Shaping a nanobody interface against profilin-1

Profilin-1 (pfn-1) is an actin-binding protein of Caenorhabditis elegans. The site considered here spans strands, loops and helices, and mixes nonpolar side chains with charged ones.

Target sequence: MSGWNAYIDTMTAAAPSIKRCAIVGAADGSVWARTEADNVFKASEEELKTFVALFNDVTQVPAKGADIEGVHYVVPRTEESLIFGKKENTGFFAVKTKSAVLIAVYEGPNEVAAQVRKAVESMQTYLNNAGY

Starting nanobody: QVQLQESGGGLVQPGGSLRLSCAASGFTFSDYYMYWVRQAPEKGLEWVSTISSSGSTIYYKDSVKGRFTVSRDNAKNTLYLQMNSLKPEDAAQYYCARDAPSGEPDSYWFDYRGQGTQVTVSS

Modelled complex:
């Protein structure tokens, strides 16, 4: 058991609609932990490196959207440490901490999306307060 | 009560122009990011444009960039979409939508939209 896997478990328990999620290094997209087994998070190293670099200037993201697991999402707006995307009945929330990016992919209606956002933002706050 | 009312749609030939308006009431319009979204028959909602509360930050879907211009007049509580060089794929019901406040349990990027205004592009 890695210590980072416990944070994956905490987020998925807080928002059961999360289908897949990961904690990746903010500098290079290296995977620190992810959902495994039946719900493996399948983004490539190259895709994750590209994805975390979006946080270098979030204002550029809405024009082109974002790709995660080979799926293209519309990004209607961003916040300094938050990128979220939507494709049909699915979406993602990604938040940046001092050292990491938390990514959660979900399916469901808007009320589900709000639960997922709360789960990732709660973990963002926790990790930042812990120095990560 | 939050109300959003779109107008200015119509029938236009390819290459034509339309200007959509969205009248907002029941909330402090100048506090909110606003969106334009559209829906073609039997399709999902598609994001078109975002404008920040002050109007200083604007985003467009790539396929409309250079053809559409979003703007707002906070003194008149009105959002606009200037649509130039219209294409058949732009035909849709157009809605303005209000950004969801942070922490709202039912929304992730907007919480209200109007009844929409129809844009039809035909040769």

All structures and binding outcomes here are computational predictions, not assay results. Numbering is sequential along each chain and follows no antibody scheme.

Initially, binder Tyr35, Trp47 and Trp109 surround target Pro76, whose backbone hydrogen-bonds to binder Thr50. Target Arg77 lies against binder Tyr33 and Tyr59, hydrogen-bonds to binder Tyr35 and forms a salt bridge with binder Asp99. Each design alters the best binder so far, called the template.

With threonine in place of Arg98 and tyrosine in place of both Ser107 and Phe110, all in CDR3, the predicted interface roughly equals the template's. Serine hardly reaches the target, whereas the larger Tyr107 rests on target Phe84, Phe93, Asn110 and Ala113 and hydrogen-bonds to the Asn110 backbone. Binder Thr98 makes no lasting contact and Tyr110 only marginal ones. Binder Tyr108 and Trp109 lose packing, which may offset the gain.

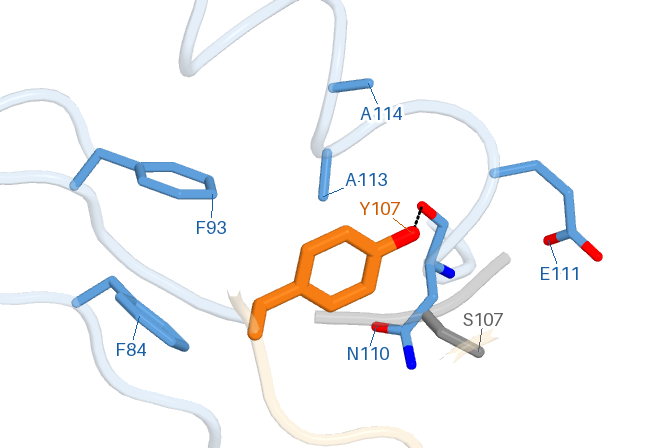
Tyrosine (orange) in place of Ser107 (gray, overlaid on the new pose), with target residues including Phe84, Phe93 and Asn110 in blue. Each close-up shows one of several predicted models, with close polar atoms joined by dashes; the text follows the consensus of the predictions, so the two can differ.

Putting threonine in place of Arg98, lysine in place of Glu104 and phenylalanine in place of Ser107 probably weakens predicted binding. Only the phenylalanine engages, meeting target Asn110, Ala113 and Ala114. Binder Tyr108 gains contacts, but Tyr35 loses its hydrogen bond and Trp47 and Tyr59 lose some packing, perhaps the greater cost.

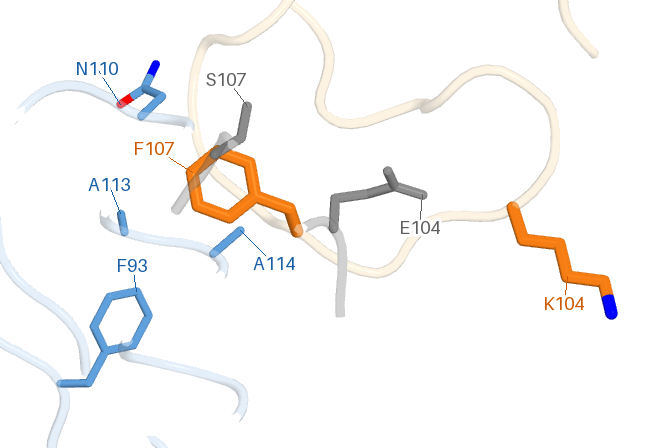
Phenylalanine in place of Ser107 and lysine in place of Glu104, overlaid, with target Phe93, Asn110, Ala113 and Ala114.

Threonine in place of Arg98 with arginine in place of Ser107 leaves the modelled interaction about as strong as before. The pose shifts, and the long arginine merely grazes target Pro109 and Asn110, offering little more than serine does.

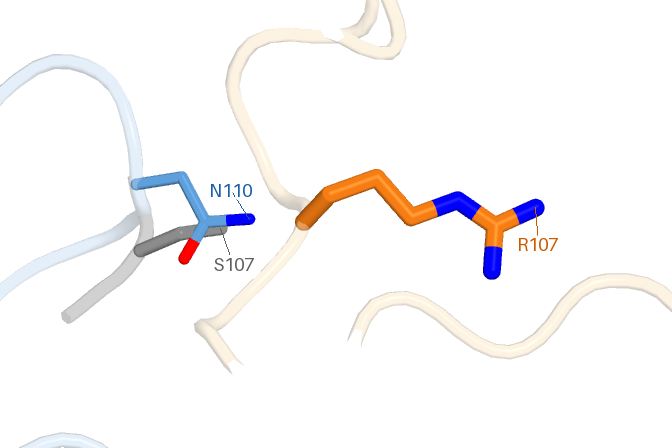
Arginine in place of Ser107, overlaid, with target Asn110.

With lysine in place of Arg98, the predicted interface is far worse than the template's, and no reliable pose emerges. The contacts do not explain this: the arginine has no lasting hold on the target, lysine keeps its charge, and threonine is tolerated in some combinations.

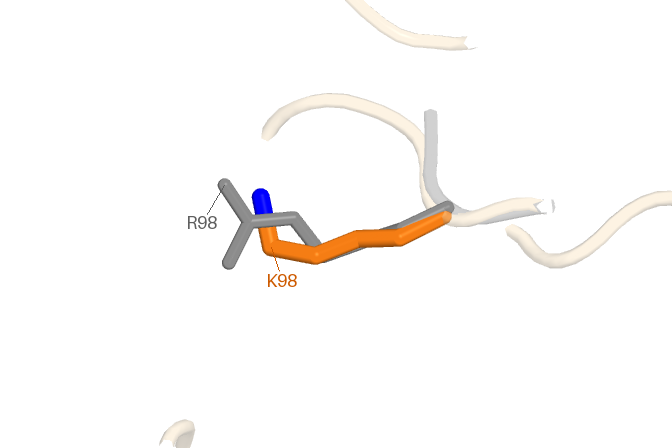
Lysine in place of Arg98, overlaid, with no target residue near enough to draw.

Introducing glutamate in place of Ser102 and tyrosine in place of Phe110 is expected to tighten binding. Binder position 102 stays unengaged, while Tyr110 brushes target Lys86, Glu88 and Asn110, polar neighbours that may suit its hydroxyl. Binder Ser107 now packs against target Asn110, although binder Tyr108 and Trp109 each give up some packing. Neither change can be credited alone, and both enter the template.

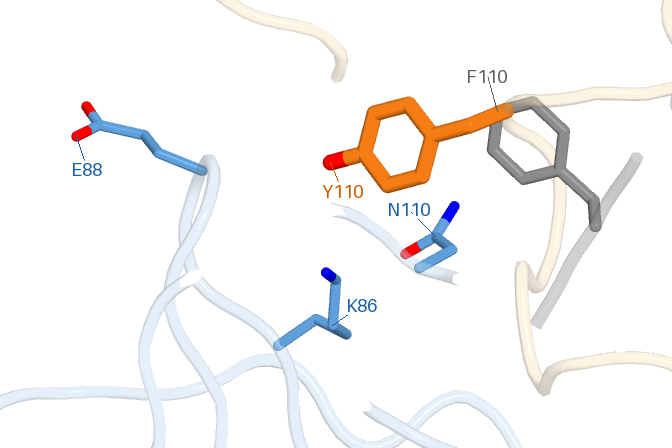
Tyrosine in place of Phe110, overlaid, with target Lys86, Glu88 and Asn110.

Threonine in place of Arg98 with arginine in place of Trp109 greatly weakens the computed interaction, leaving the pose uncertain. The tryptophan covers target Pro76, and removing that nonpolar contact without a substitute may be responsible.

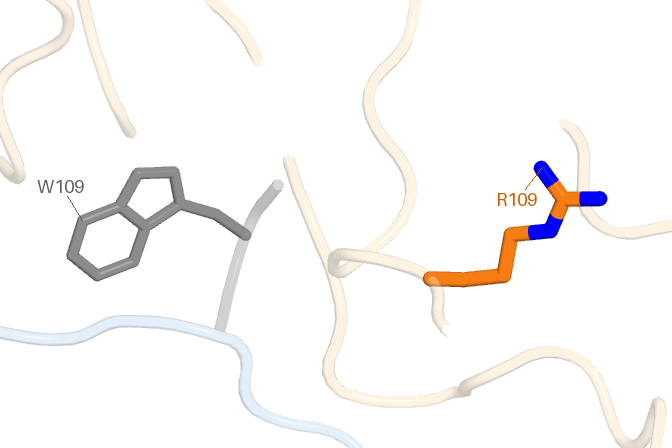
Arginine in place of Trp109, overlaid, with no target residue near enough to draw.

With serine in place of Glu102 and valine in place of Tyr110, the predicted interface about matches the template, which is retained. Neither new residue holds the target, and the tyrosine's light contacts disappear, while binder Pro105 gains packing on target Phe93. Apparently neither the glutamate nor the tyrosine's hydroxyl is indispensable.

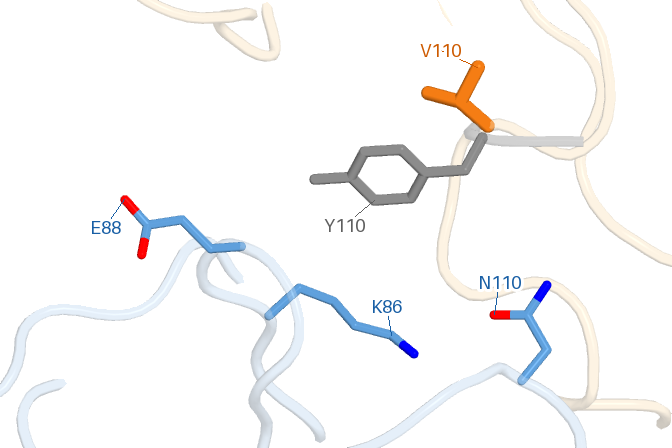
Valine in place of Tyr110, with target Lys86, Glu88 and Asn110.

Using tryptophan in place of Tyr108 is expected to make little difference to binding. The tyrosine lies against target Pro76 and Phe84, and the bulkier ring keeps only the proline. Binder Trp109 loses that same proline, suggesting that contact simply passes between neighbours.

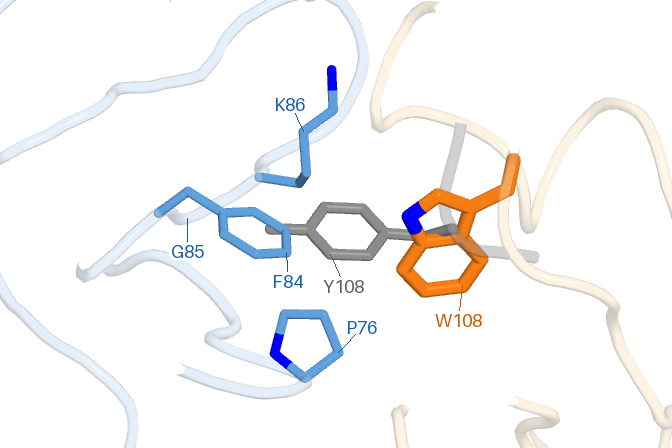
Tryptophan in place of Tyr108, with target Pro76, Phe84, Gly85 and Lys86.

Leucine in place of Ser107 leaves predicted affinity essentially unchanged. Where serine meets target Asn110, leucine reaches target Phe84, Lys86 and Phe93, a plausible setting for a nonpolar side chain. However, binder Tyr35 loses its hydrogen bond and binder Asp62 its salt bridge to target Lys64, possibly cancelling the benefit. The template stands.

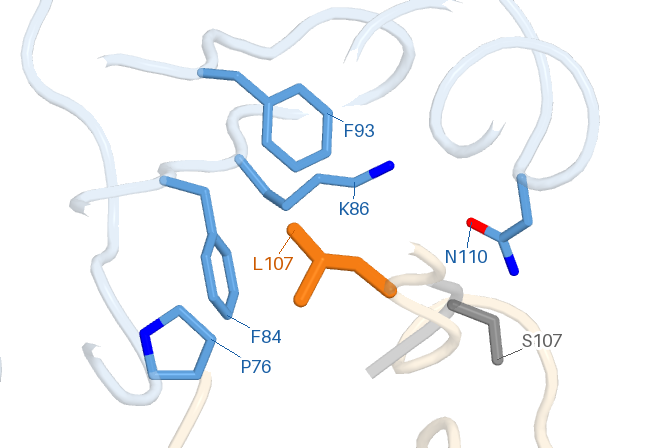
Leucine in place of Ser107, with target Pro76, Phe84, Lys86, Phe93 and Asn110.

The next design has threonine in place of Arg98, tyrosine in place of Ala100, leucine in place of Ser107, arginine in place of Trp109 and valine in place of Tyr110. Its predicted interface is better than the template's. In a shifted pose, binder Leu107 takes over target Pro76, which may explain why the tryptophan can now be spared. Binder Arg109 only skims target Glu111, and the other new residues make no lasting contact. The backbone of binder Gly103 gains a hydrogen bond to target Arg77, although binder Glu102 approaches the like-charged target Glu111. All five changes enter the template, their separate effects unresolved.

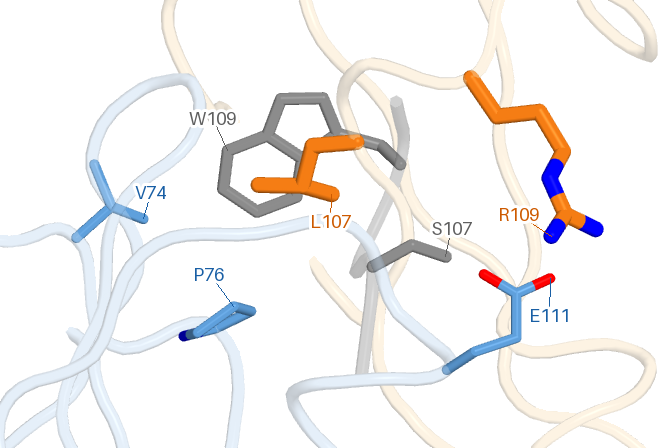
Arginine in place of Trp109 and leucine in place of Ser107, overlaid, with target Val74, Pro76 and Glu111.

Putting glutamine in place of Tyr33, in CDR1, and tyrosine in place of Asp106, in CDR3, is predicted to make binding much weaker. The binder docks differently, and Gln33 lacks the ring's contact with target Arg77. Binder position 106 trades target Asn110 for Arg77, Phe84, Phe93 and Arg117. These extensive contacts seemingly cannot compensate for losing the earlier arrangement, though either change could be at fault.

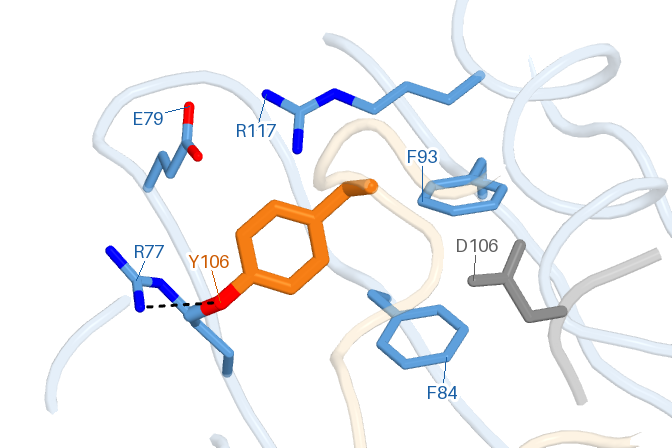
Tyrosine in place of Asp106, overlaid, with target Arg77, Glu79, Phe84, Phe93 and Arg117.

With tryptophan in place of Thr50, in CDR2, and asparagine in place of Glu104, in CDR3, the predicted interface falls far below the template's and has no dependable pose. The small threonine hydrogen-bonds to the backbone of target Pro76, where tryptophan may not fit. The glutamate rests on target Phe93 and forms a salt bridge with target Arg117, which neutral asparagine cannot reproduce. Either loss could matter.

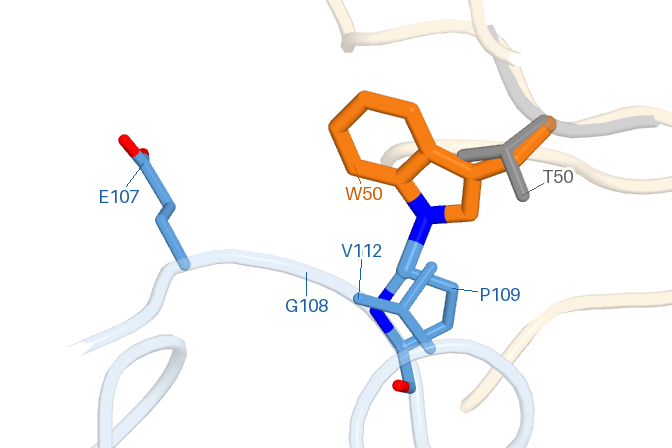
Tryptophan in place of Thr50, overlaid, with target Glu107, Gly108, Pro109 and Val112.

Threonine in place of both Tyr100 and Val110 strengthens the modelled interaction. Unlike the tyrosine, the compact Thr100 settles against target Asn110, while binder position 110 remains unengaged. Binder Glu102 leaves target Glu111 and meets Ala114, and binder Glu104 gains a salt bridge to target Lys86. Better charge pairing may outweigh the loss of other contacts with target Asn110. Both changes enter the template.

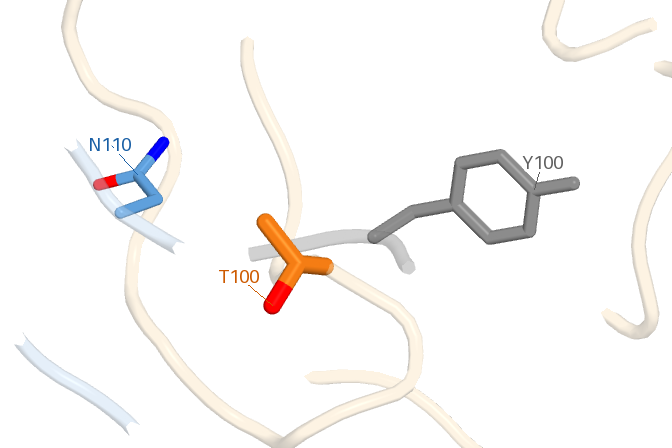
Threonine in place of Tyr100, with target Asn110.

Introducing aspartate in place of Pro105 is expected to weaken binding sharply. The proline sits against target Pro76, Phe84 and Lys86, whereas aspartate, in a different pose, scarcely reaches target Arg77 and Asn110. A carboxylate probably suits this largely nonpolar patch poorly, and CDR3 may also miss proline's rigidity.

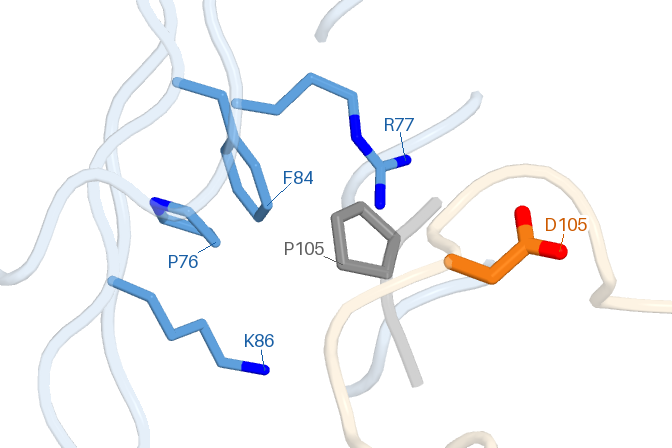
Aspartate in place of Pro105, with target Pro76, Arg77, Phe84 and Lys86.

The best design is therefore the template carrying Thr98, Thr100, Glu102, Leu107, Arg109 and Thr110. Its predicted binding is far better than the starting nanobody's, and its interface is modelled with confidence.

Final sequence: QVQLQESGGGLVQPGGSLRLSCAASGFTFSDYYMYWVRQAPEKGLEWVSTISSSGSTIYYKDSVKGRFTVSRDNAKNTLYLQMNSLKPEDAAQYYCATDTPEGEPDLYRTDYRGQGTQVTVSS

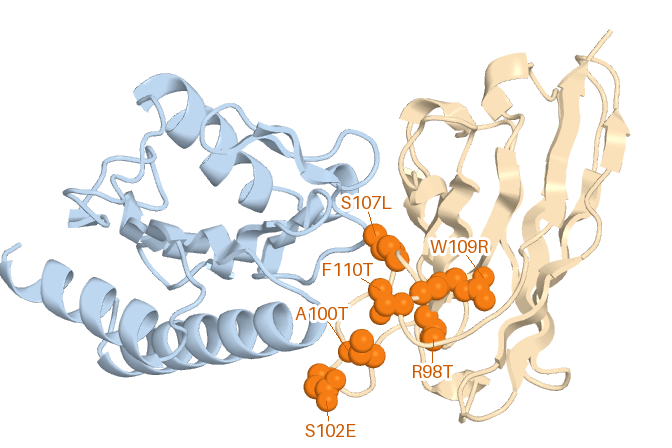
The final complex, with the target pale blue, the binder pale orange and side chains that differ from the start as orange spheres.

The predictions favor a binder that encloses target Pro76 and Arg77, using aromatic rings at binder positions 33, 35, 47 and 59, a small hydrogen-bonding residue at 50 and an acid at 99. Binder Asp62 adds a salt bridge to target Lys64. In CDR3 they favor Gly103 bonding through its backbone to target Arg77, an acid at 104 near target Lys86, proline at 105 against target Pro76 and Phe84, small polar residues at 100 and 106 beside target Asn110, and Tyr108 against target Glu88. They disfavor lysine at binder position 98, aspartate at 105, and combinations that disturb Tyr33 and Asp106, or Thr50 and Glu104, or that remove Trp109 without replacing its packing. Larger side chains at 107 or 108 bring no predicted gain by themselves.